Student: How does a nanobody grip a helical surface that mixes greasy side chains with charged ones? The target is an N-acetylglutamate synthase-like GNAT family acetyltransferase from Oikeobacillus pervagus.

The target sequence is: MLKTIRKASEKDVDRIMKFLQEAKVSTADVDSQLHPFLLLESDNGEVLATLGIHMQEGKGLLRSLVISPCVEQYEVVALFREAFKFAVEERLEKIYLYTKLNSAVDFFHLLGFQKVDVDDSPSFVKSYKQFSEAILMEKSFSV

The starting nanobody is: QVQLQESGGGLVQAGGSLRLSCAASGNNFRTDNFGWYRQAPGKEREFVAAILWDGETNYADSVKGRFTISRDNAKNTVYLQMNSLKPEDTAVYYCASELTGYWGQGTQVTVSS

This is the structural model for those sequences.
Amino acid sequence: MLKTIRKASEKDVDRIMKFLQEAKVSTADVDSQLHPFLLLESDNGEVLATLGIHMQEGKGLLRSLVISPCVEQYEVVALFREAFKFAVEERLEKIYLYTKLNSAVDFFHLLGFQKVDVDDSPSFVKSYKQFSEAILMEKSFSV
Amino acid sequence: QVQLQESGGGLVQAGGSLRLSCAASGNNFRTDNFGWYRQAPGKEREFVAAILWDGETNYADSVKGRFTISRDNAKNTVYLQMNSLKPEDTAVYYCASELTGYWGQGTQVTVSS
């Protein structure tokens, strides 16, 4: 199965919403004009993974990461590499994510993320904290 | 498939230095990200340092300025240079591949006071 990564457009909104709904993930942030999404697709056009990027004031928050079981770990790495390329193109200083799994923390360390105190993060990042045990991680980009 | 073999551990006095090596076999070394983790007896495994495919590095606060991660794509080897070692650096050190999720068997580092 050949898989490709691309930025979503307005034509993809319904497909993204359906994918997130099937994974029981909030669709409140699906808006191709305000919050870009990256898609991992099969060669027959099936959505296999999503990653949303909420941007404000030179910072980004990665959200709505949903990955189908058929996606390999190296493909997840490729998805994040595209998100980093996008972040640099948009001149973001830092990007953030929340996770609650310790094994995911190890994975994100190898992508250049560090744990950070939520109280030291931007206000919009704090406002997206959904659970008390969530671990906030930050990646900085060189200028 | 990647196989990881750590080496270079040993016993050293506080203030000393060691260099750890992680030899990786298999495909895709050049495009992979690698990290070092450590685990002391009775403690959870903790992140030490990472080096990404493009040369970007990431360090735990406890080792910044003392440890340096590097890679040699010609030798398919990742290194951890550990300087100004402290007794609290005593642990088994593990190398990990991000693309595969594989870990090495570990190498013991013991720092005596």
């Amino acid at each position: 199965m050949l898989k490709t990564i691309r930025k979503a457009s307005e034509k993809d909104v319904d497909r993204i919403m359906k994918f997130l709904q099937e994974a029981k993930v909030s669709t409140a942030d699906v808006d191709s004009q305000l919050h870009p999404f990256l898609l991992l697709e099969s060669d027959n056009g099936e959505v296999l993974a999503t990653l949303g990027i909420h941007m404000q004031e030179g910072k980004g928050l990665l959200r709505s990461l949903v990955i189908s079981p058929c996606v390999e770990q190296y493909e997840v790495v490729a998805l994040f590499r595209e998100a980093f390329k996008f972040a640099v193109e948009e001149r973001l200083e830092k990007i953030y994510l929340y996770t609650k799994l310790n094994s995911a923390v190890d994975f994100f360390h190898l992508l250049g993320f560090q744990k950070v105190d939520v109280d030291d993060s931007p206000s919009f990042v704090k406002s997206y904290k959904q659970f008390s045990e969530a671990i906030l991680m930050e990646k900085s980009f060189s200028v | 498939q990647v196989q990881l073999q750590e080496s270079g551990g040993g016993l050293v006095q506080a203030g000393g230095s060691l260099r750890l090596s992680c030899a990786a076999s298999g495909n895709n070394f050049r495009t992979d990200n690698f990290g070092w983790y450590r685990q002391a007896p009775g403690k959870e495994r903790e992140f030490v340092a990472a080096i990404l495919w493009d040369g970007e590095t990431n360090y735990a606060d406890s080792v910044k300025g003392r440890f340096t991660i590097s890679r040699d794509n010609a030798k398919n080897t990742v290194y951890l240079q550990m300087n100004s070692l402290k007794p609290e650096d005593t642990a088994v050190y593990y190398c990990a591949s991000e693309l595969t999720g594989y870990w090495g068997q570990g190498t013991q580092v013991t720092v005596s006071s």

Tutor: It has to cover the hydrocarbon without stranding polar groups away from water. Every structure and effect here is predicted, and none is measured. Numbering runs sequentially along each chain, with no antibody scheme.

At the start, the binder's CDR3 lies against target Q73, Y74 and V77, and CDR1 meets R81. CDR2 reaches from R81 across L110 and L111 to Q114 and K139, while the framework touches D106 and H109. We compare each mutant with the template, the best design so far.

Student: Does the binder bind better with W53->D in CDR2?

Tutor: Yes, it is predicted to. The tryptophan rests against target R81, whereas aspartate forms a salt bridge with it. Pairing that positive charge probably explains the gain, though nearby contacts also shift. This becomes the template.

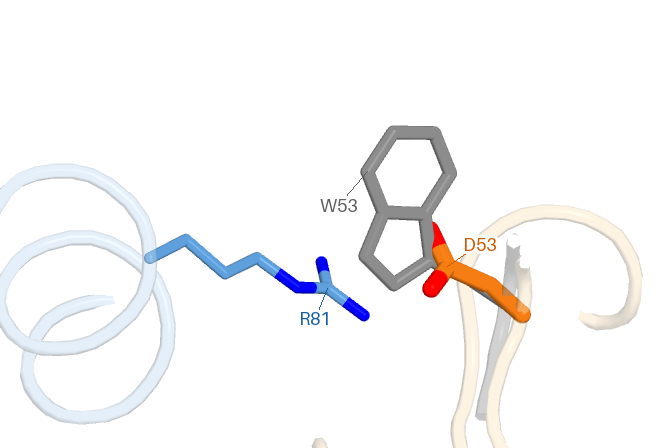
W53->D beside target R81, with the old side chain gray, the new one orange and target residues blue, as in every close-up. Here and below, any dashes link polar atoms that lie close in one sampled model; the description keeps to bonds found in a majority of the models.

Student: Does G101->L in CDR3 hurt or help?

Tutor: It hurts predicted binding, so the template stays. Glycine only grazes target Q73, and leucine packs against it. However, binder L99 loses its backbone hydrogen bond to target Y74, suggesting that the added bulk unsettles this version of the loop.

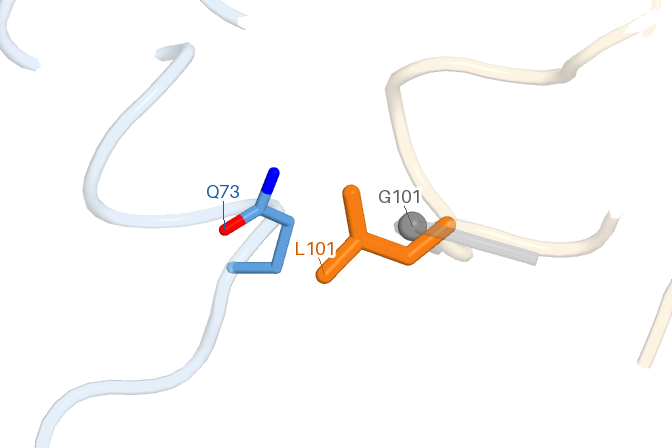
G101->L beside target Q73.

Student: Does L99->Q, also in CDR3, improve recognition?

Tutor: No, predicted recognition worsens sharply, and the template keeps leucine. Glutamine retains the backbone hydrogen bond and packing with target Y74 but loses V77. Uncovering that valine may be the cost in this setting.

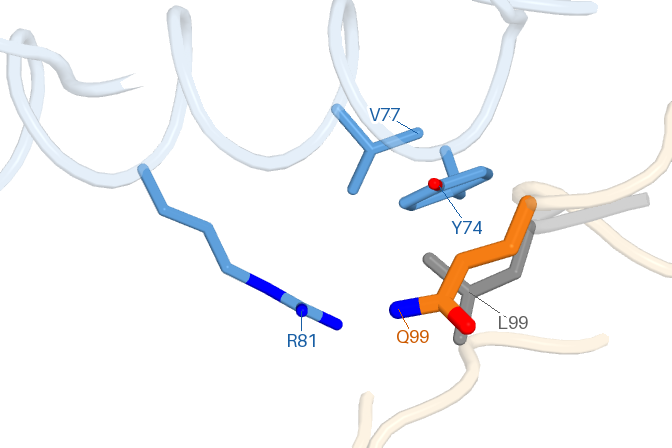
L99->Q with target Y74, V77 and R81.

Student: Is binding better after N33->F/E98->A, or not?

Tutor: Better, by prediction, and both mutations enter the template. In CDR1, phenylalanine gives up asparagine's hydrogen bond to the target L110 backbone and lies against V77, R81 and L111. In CDR3, alanine touches less than glutamate did, but keeps L110 and the backbone hydrogen bond to Q73. Covering hydrocarbon with a ring and withdrawing a charge from greasy surroundings both make sense, though their effects cannot be separated.

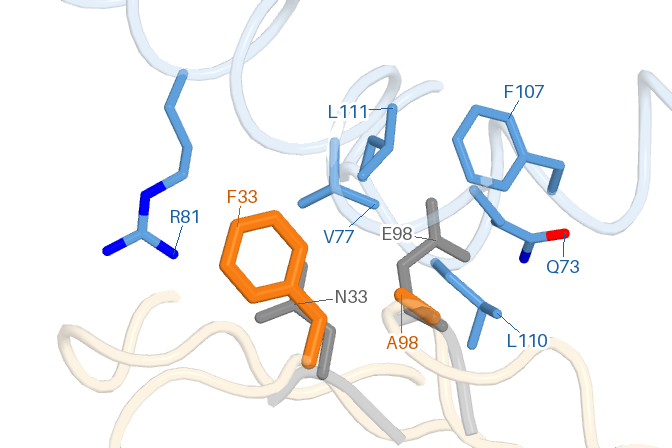
N33->F/E98->A with target Q73, V77, R81, F107, L110 and L111.

Student: What is the net effect of T31->Q/A98->F?

Tutor: A large predicted loss, so neither is kept. Binder position 31 loses its backbone hydrogen bond to target R81. F98 reaches V77 and F107 but drops the hydrogen bond to Q73, while binder F33 and L52 come off target L111. The new ring may crowd its neighbours, although Q31 could share the blame.

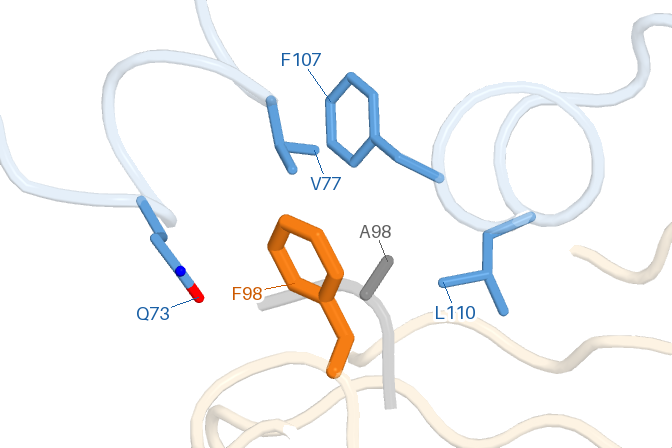
A98->F with target Q73, V77, F107 and L110.

Student: Does L52->V/A96->Q/G101->S make a weaker binder?

Tutor: Yes, weaker in the prediction, and the template stands. In CDR2, the shorter valine scarcely reaches target L111, which leucine packed against. In CDR3, Q96 gains contact with L110, while S101, like glycine, only skims Q73. Binder E56 also loses its salt bridge to target K139. Lost packing and a polar group beside L110 are both plausible costs.

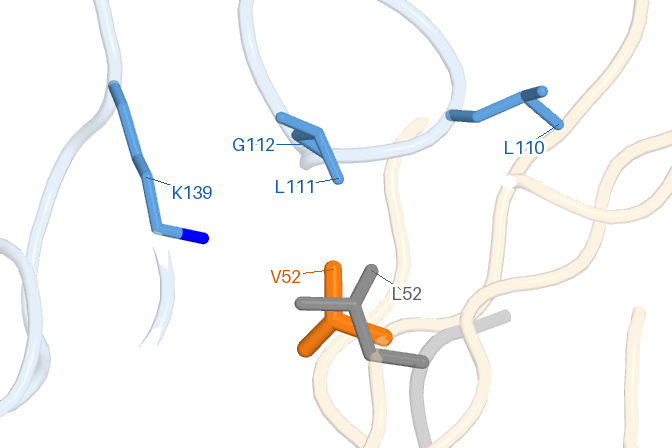
L52->V with target L110, L111, G112 and K139.

Student: Does it bind better with N58->M/L99->D?

Tutor: No, it is expected to bind worse, so both are dropped. In CDR2, methionine lies along target H109 and G112 to Q114, but cannot replace asparagine's hydrogen bonds to Q114 and the nearby backbone. D99 keeps Y74, loses V77 and brings a charge near hydrocarbon. Either could be responsible.

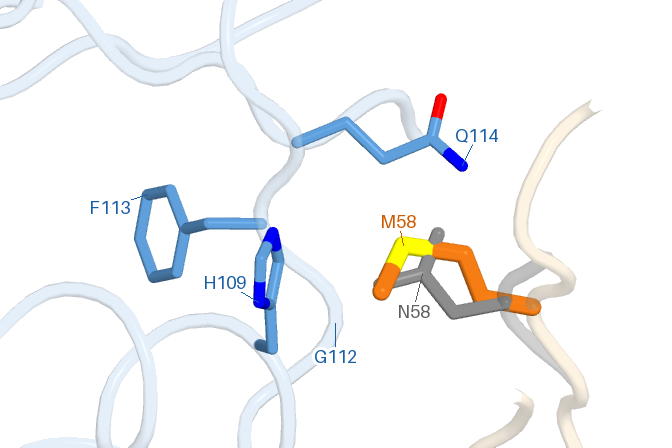
N58->M with target H109, G112, F113 and Q114.

Student: Does T31->E/F33->M help or hurt?

Tutor: Neither, as modelled, so the template is unchanged. E31 keeps the backbone hydrogen bond to target R81 without adding a salt bridge. M33 loses V77 but still covers R81 and L111, so a long, flexible hydrophobe seems an adequate substitute for the ring in this pair.

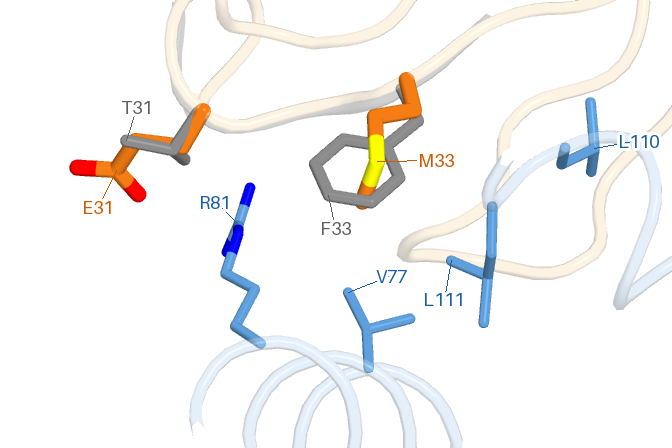
T31->E/F33->M with target V77, R81, L110 and L111.

Student: Does A50->T/Y59->S in CDR2 improve recognition?

Tutor: No, predicted recognition is about the same, and neither is adopted. T50 keeps alanine's contact with target L110, adds a hydrogen bond to its backbone and touches H109. Binder N58 meanwhile trades away some backbone hydrogen bonding, perhaps cancelling any gain. Position 59 bonds to target Q114 through its own backbone, which serine does just as tyrosine did.

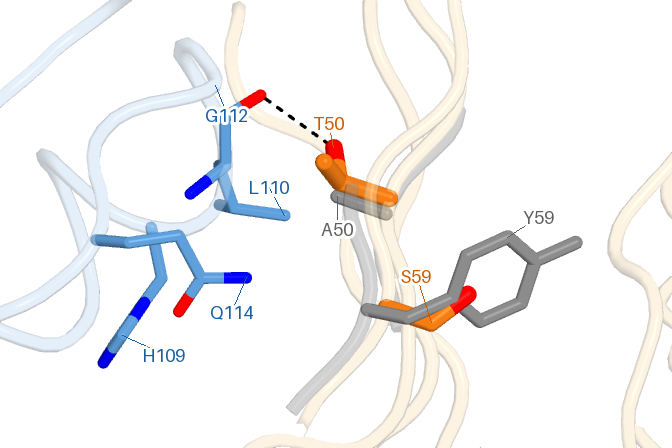
A50->T/Y59->S with target H109, L110, G112 and Q114.

Student: Is binding better after L52->Q/L99->Q/G101->L?

Tutor: Yes, the prediction is better, and all three join the template. Q52 keeps leucine's packing on target L111, adds G112 and hydrogen-bonds to K139, which loses its salt bridge with binder E56. Q99 holds both Y74 and V77 this time, and L101 reaches Q73 and F107.

Those two CDR3 mutations each fared badly alone, but the template has since acquired F33 and A98. That, or their combination with each other and Q52, may let the loop settle differently.

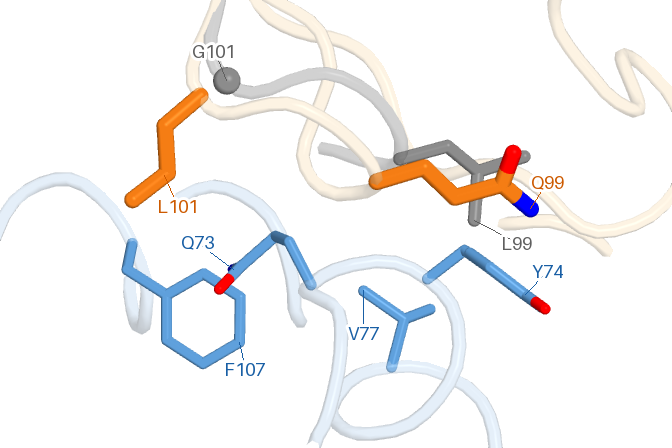
L99->Q/G101->L with target Q73, Y74, V77 and F107.

Student: What is the net effect of F33->L/D53->T?

Tutor: A net loss in predicted binding, so we keep the template. The ring spans target V77, R81, F84, L110 and L111, whereas leucine retains only L111. Threonine cannot form aspartate's salt bridge and hardly meets R81. Together they largely abandon that arginine, a likely cause.

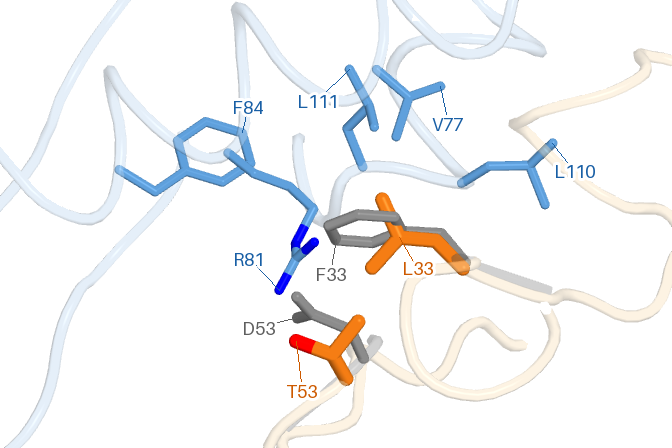
F33->L/D53->T with target V77, R81, F84, L110 and L111.

Student: Does Q99->K/T100->S weaken binding?

Tutor: No, computed binding is essentially unchanged, as is the template. Lysine loses the backbone hydrogen bond to target Y74 but still lies against Y74 and V77, presumably using its hydrocarbon stem. Binder position 100 only brushes Q73 with either side chain.

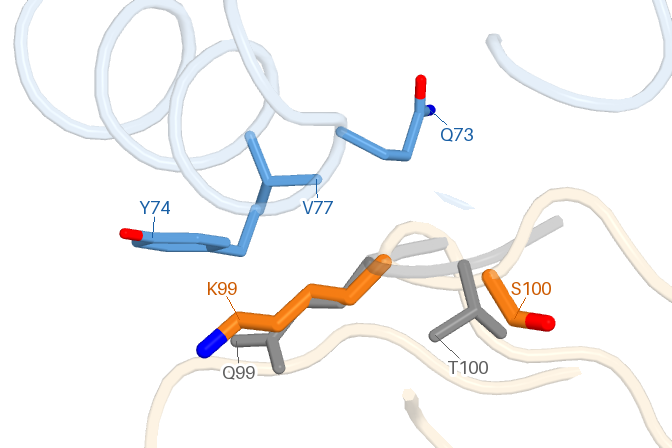
Q99->K/T100->S with target Q73, Y74 and V77.

Student: Does it bind better with F33->V/A50->L?

Tutor: No, the prediction is far worse, and both are discarded. No reliable bound arrangement emerges, so the new contacts are unknown. Valine may be too short to replace the ring's broad coverage, or leucine too large for alanine's place against target L110.

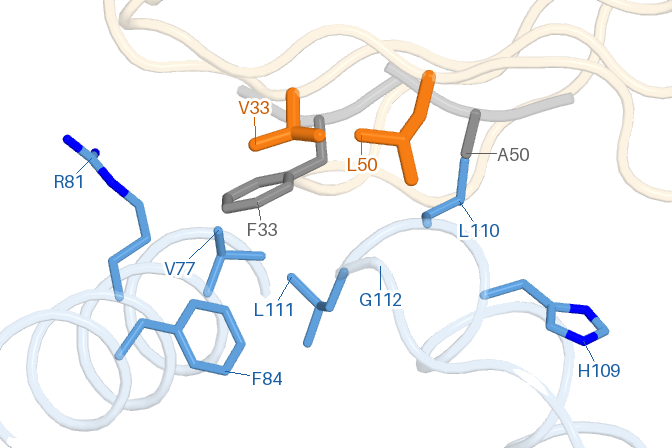
F33->V/A50->L with target V77, R81, F84 and H109 to G112.

Student: Does the reversal Q99->L hurt or help?

Tutor: It hurts predicted binding, so glutamine stays. Both residues pack on target Y74 and V77 and make the same backbone hydrogen bond. Binder A98 loses target F107, while binder R45 gains a salt bridge to D106. These contacts don't clearly explain the loss, but the preference at 99 has flipped with its surroundings.

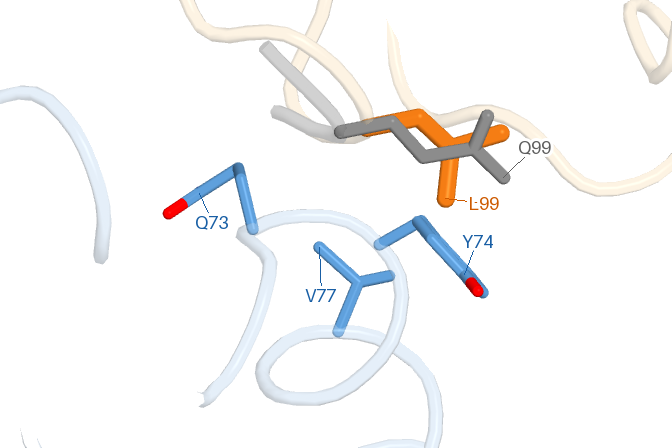
Q99->L with target Q73, Y74 and V77.

Student: Does T31->N/G35->Y/S97->G improve recognition?

Tutor: No, predicted recognition falls steeply, and the template stands. In it, T31 rests on target R81, while G35 in CDR1 and S97 in CDR3 lie at the fringe of L110. The mutant has no trustworthy placement. Tyrosine might not fit where glycine was, or G97 might loosen the loop, but these are guesses.

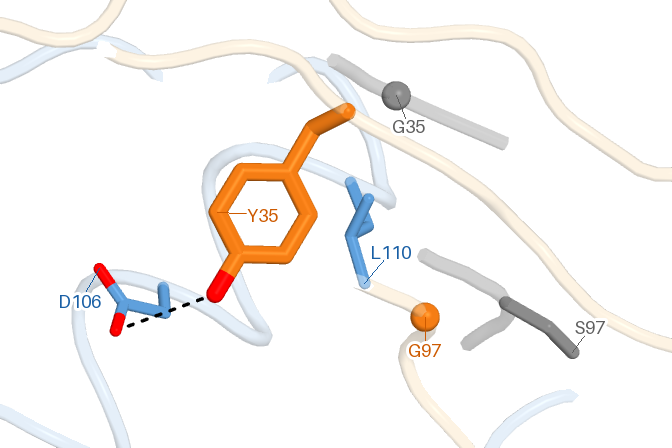
G35->Y/S97->G with target D106 and L110.

Student: Is binding better after L101->Q, or not?

Tutor: Not better, but about the same by prediction, so leucine remains. Glutamine keeps the packing on target Q73 and loses F107, which suggests that this particular F107 contact is dispensable.

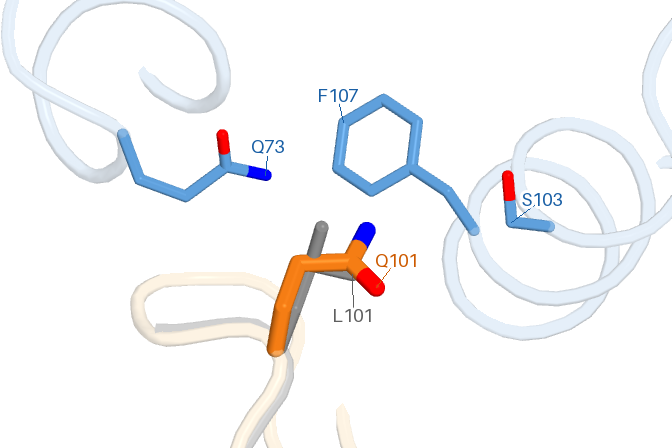
L101->Q with target Q73, S103 and F107.

Student: Which design is best overall?

Tutor: The one carrying N33->F/L52->Q/W53->D/E98->A/L99->Q/G101->L. It is predicted to bind far better than the start, with a confidently modelled interface.

Its sequence is: QVQLQESGGGLVQAGGSLRLSCAASGNNFRTDFFGWYRQAPGKEREFVAAIQDDGETNYADSVKGRFTISRDNAKNTVYLQMNSLKPEDTAVYYCASAQTLYWGQGTQVTVSS

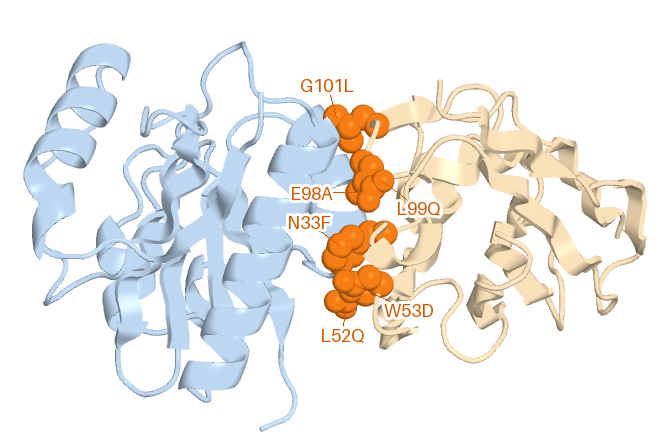
The final complex, with the target pale blue, the binder pale orange and side chains that differ from the start as orange spheres.

Student: So what does this target want from a binder?

Tutor: The predictions favor a broad hydrophobe at binder position 33, covering the target patch around V77, R81, F84, L110 and L111, and an aspartate at 53 to pair with R81. Glutamine at 52 suits the boundary between greasy L111 and charged K139. Small residues at 50 and 98 fit against L110, while framework Y37 and F47 hold D106 and H109.

Position 99 does best when it reaches both Y74 and V77, with glutamine favored in the final setting and lysine tolerated. Position 101 can meet Q73 with leucine or glutamine. Backbone hydrogen bonds from binder 59, 98 and 99 to target Q114, Q73 and Y74 complete the interface.

The predictions argue against bulk at 35, 50 or 98, shorter hydrophobes at 33 or 52, and leaving R81 unpaired, though most of those warnings come from combined mutations. Judge CDR3 mutations together with their neighbours, because the same side chain can cost predicted binding in one template and support it in another.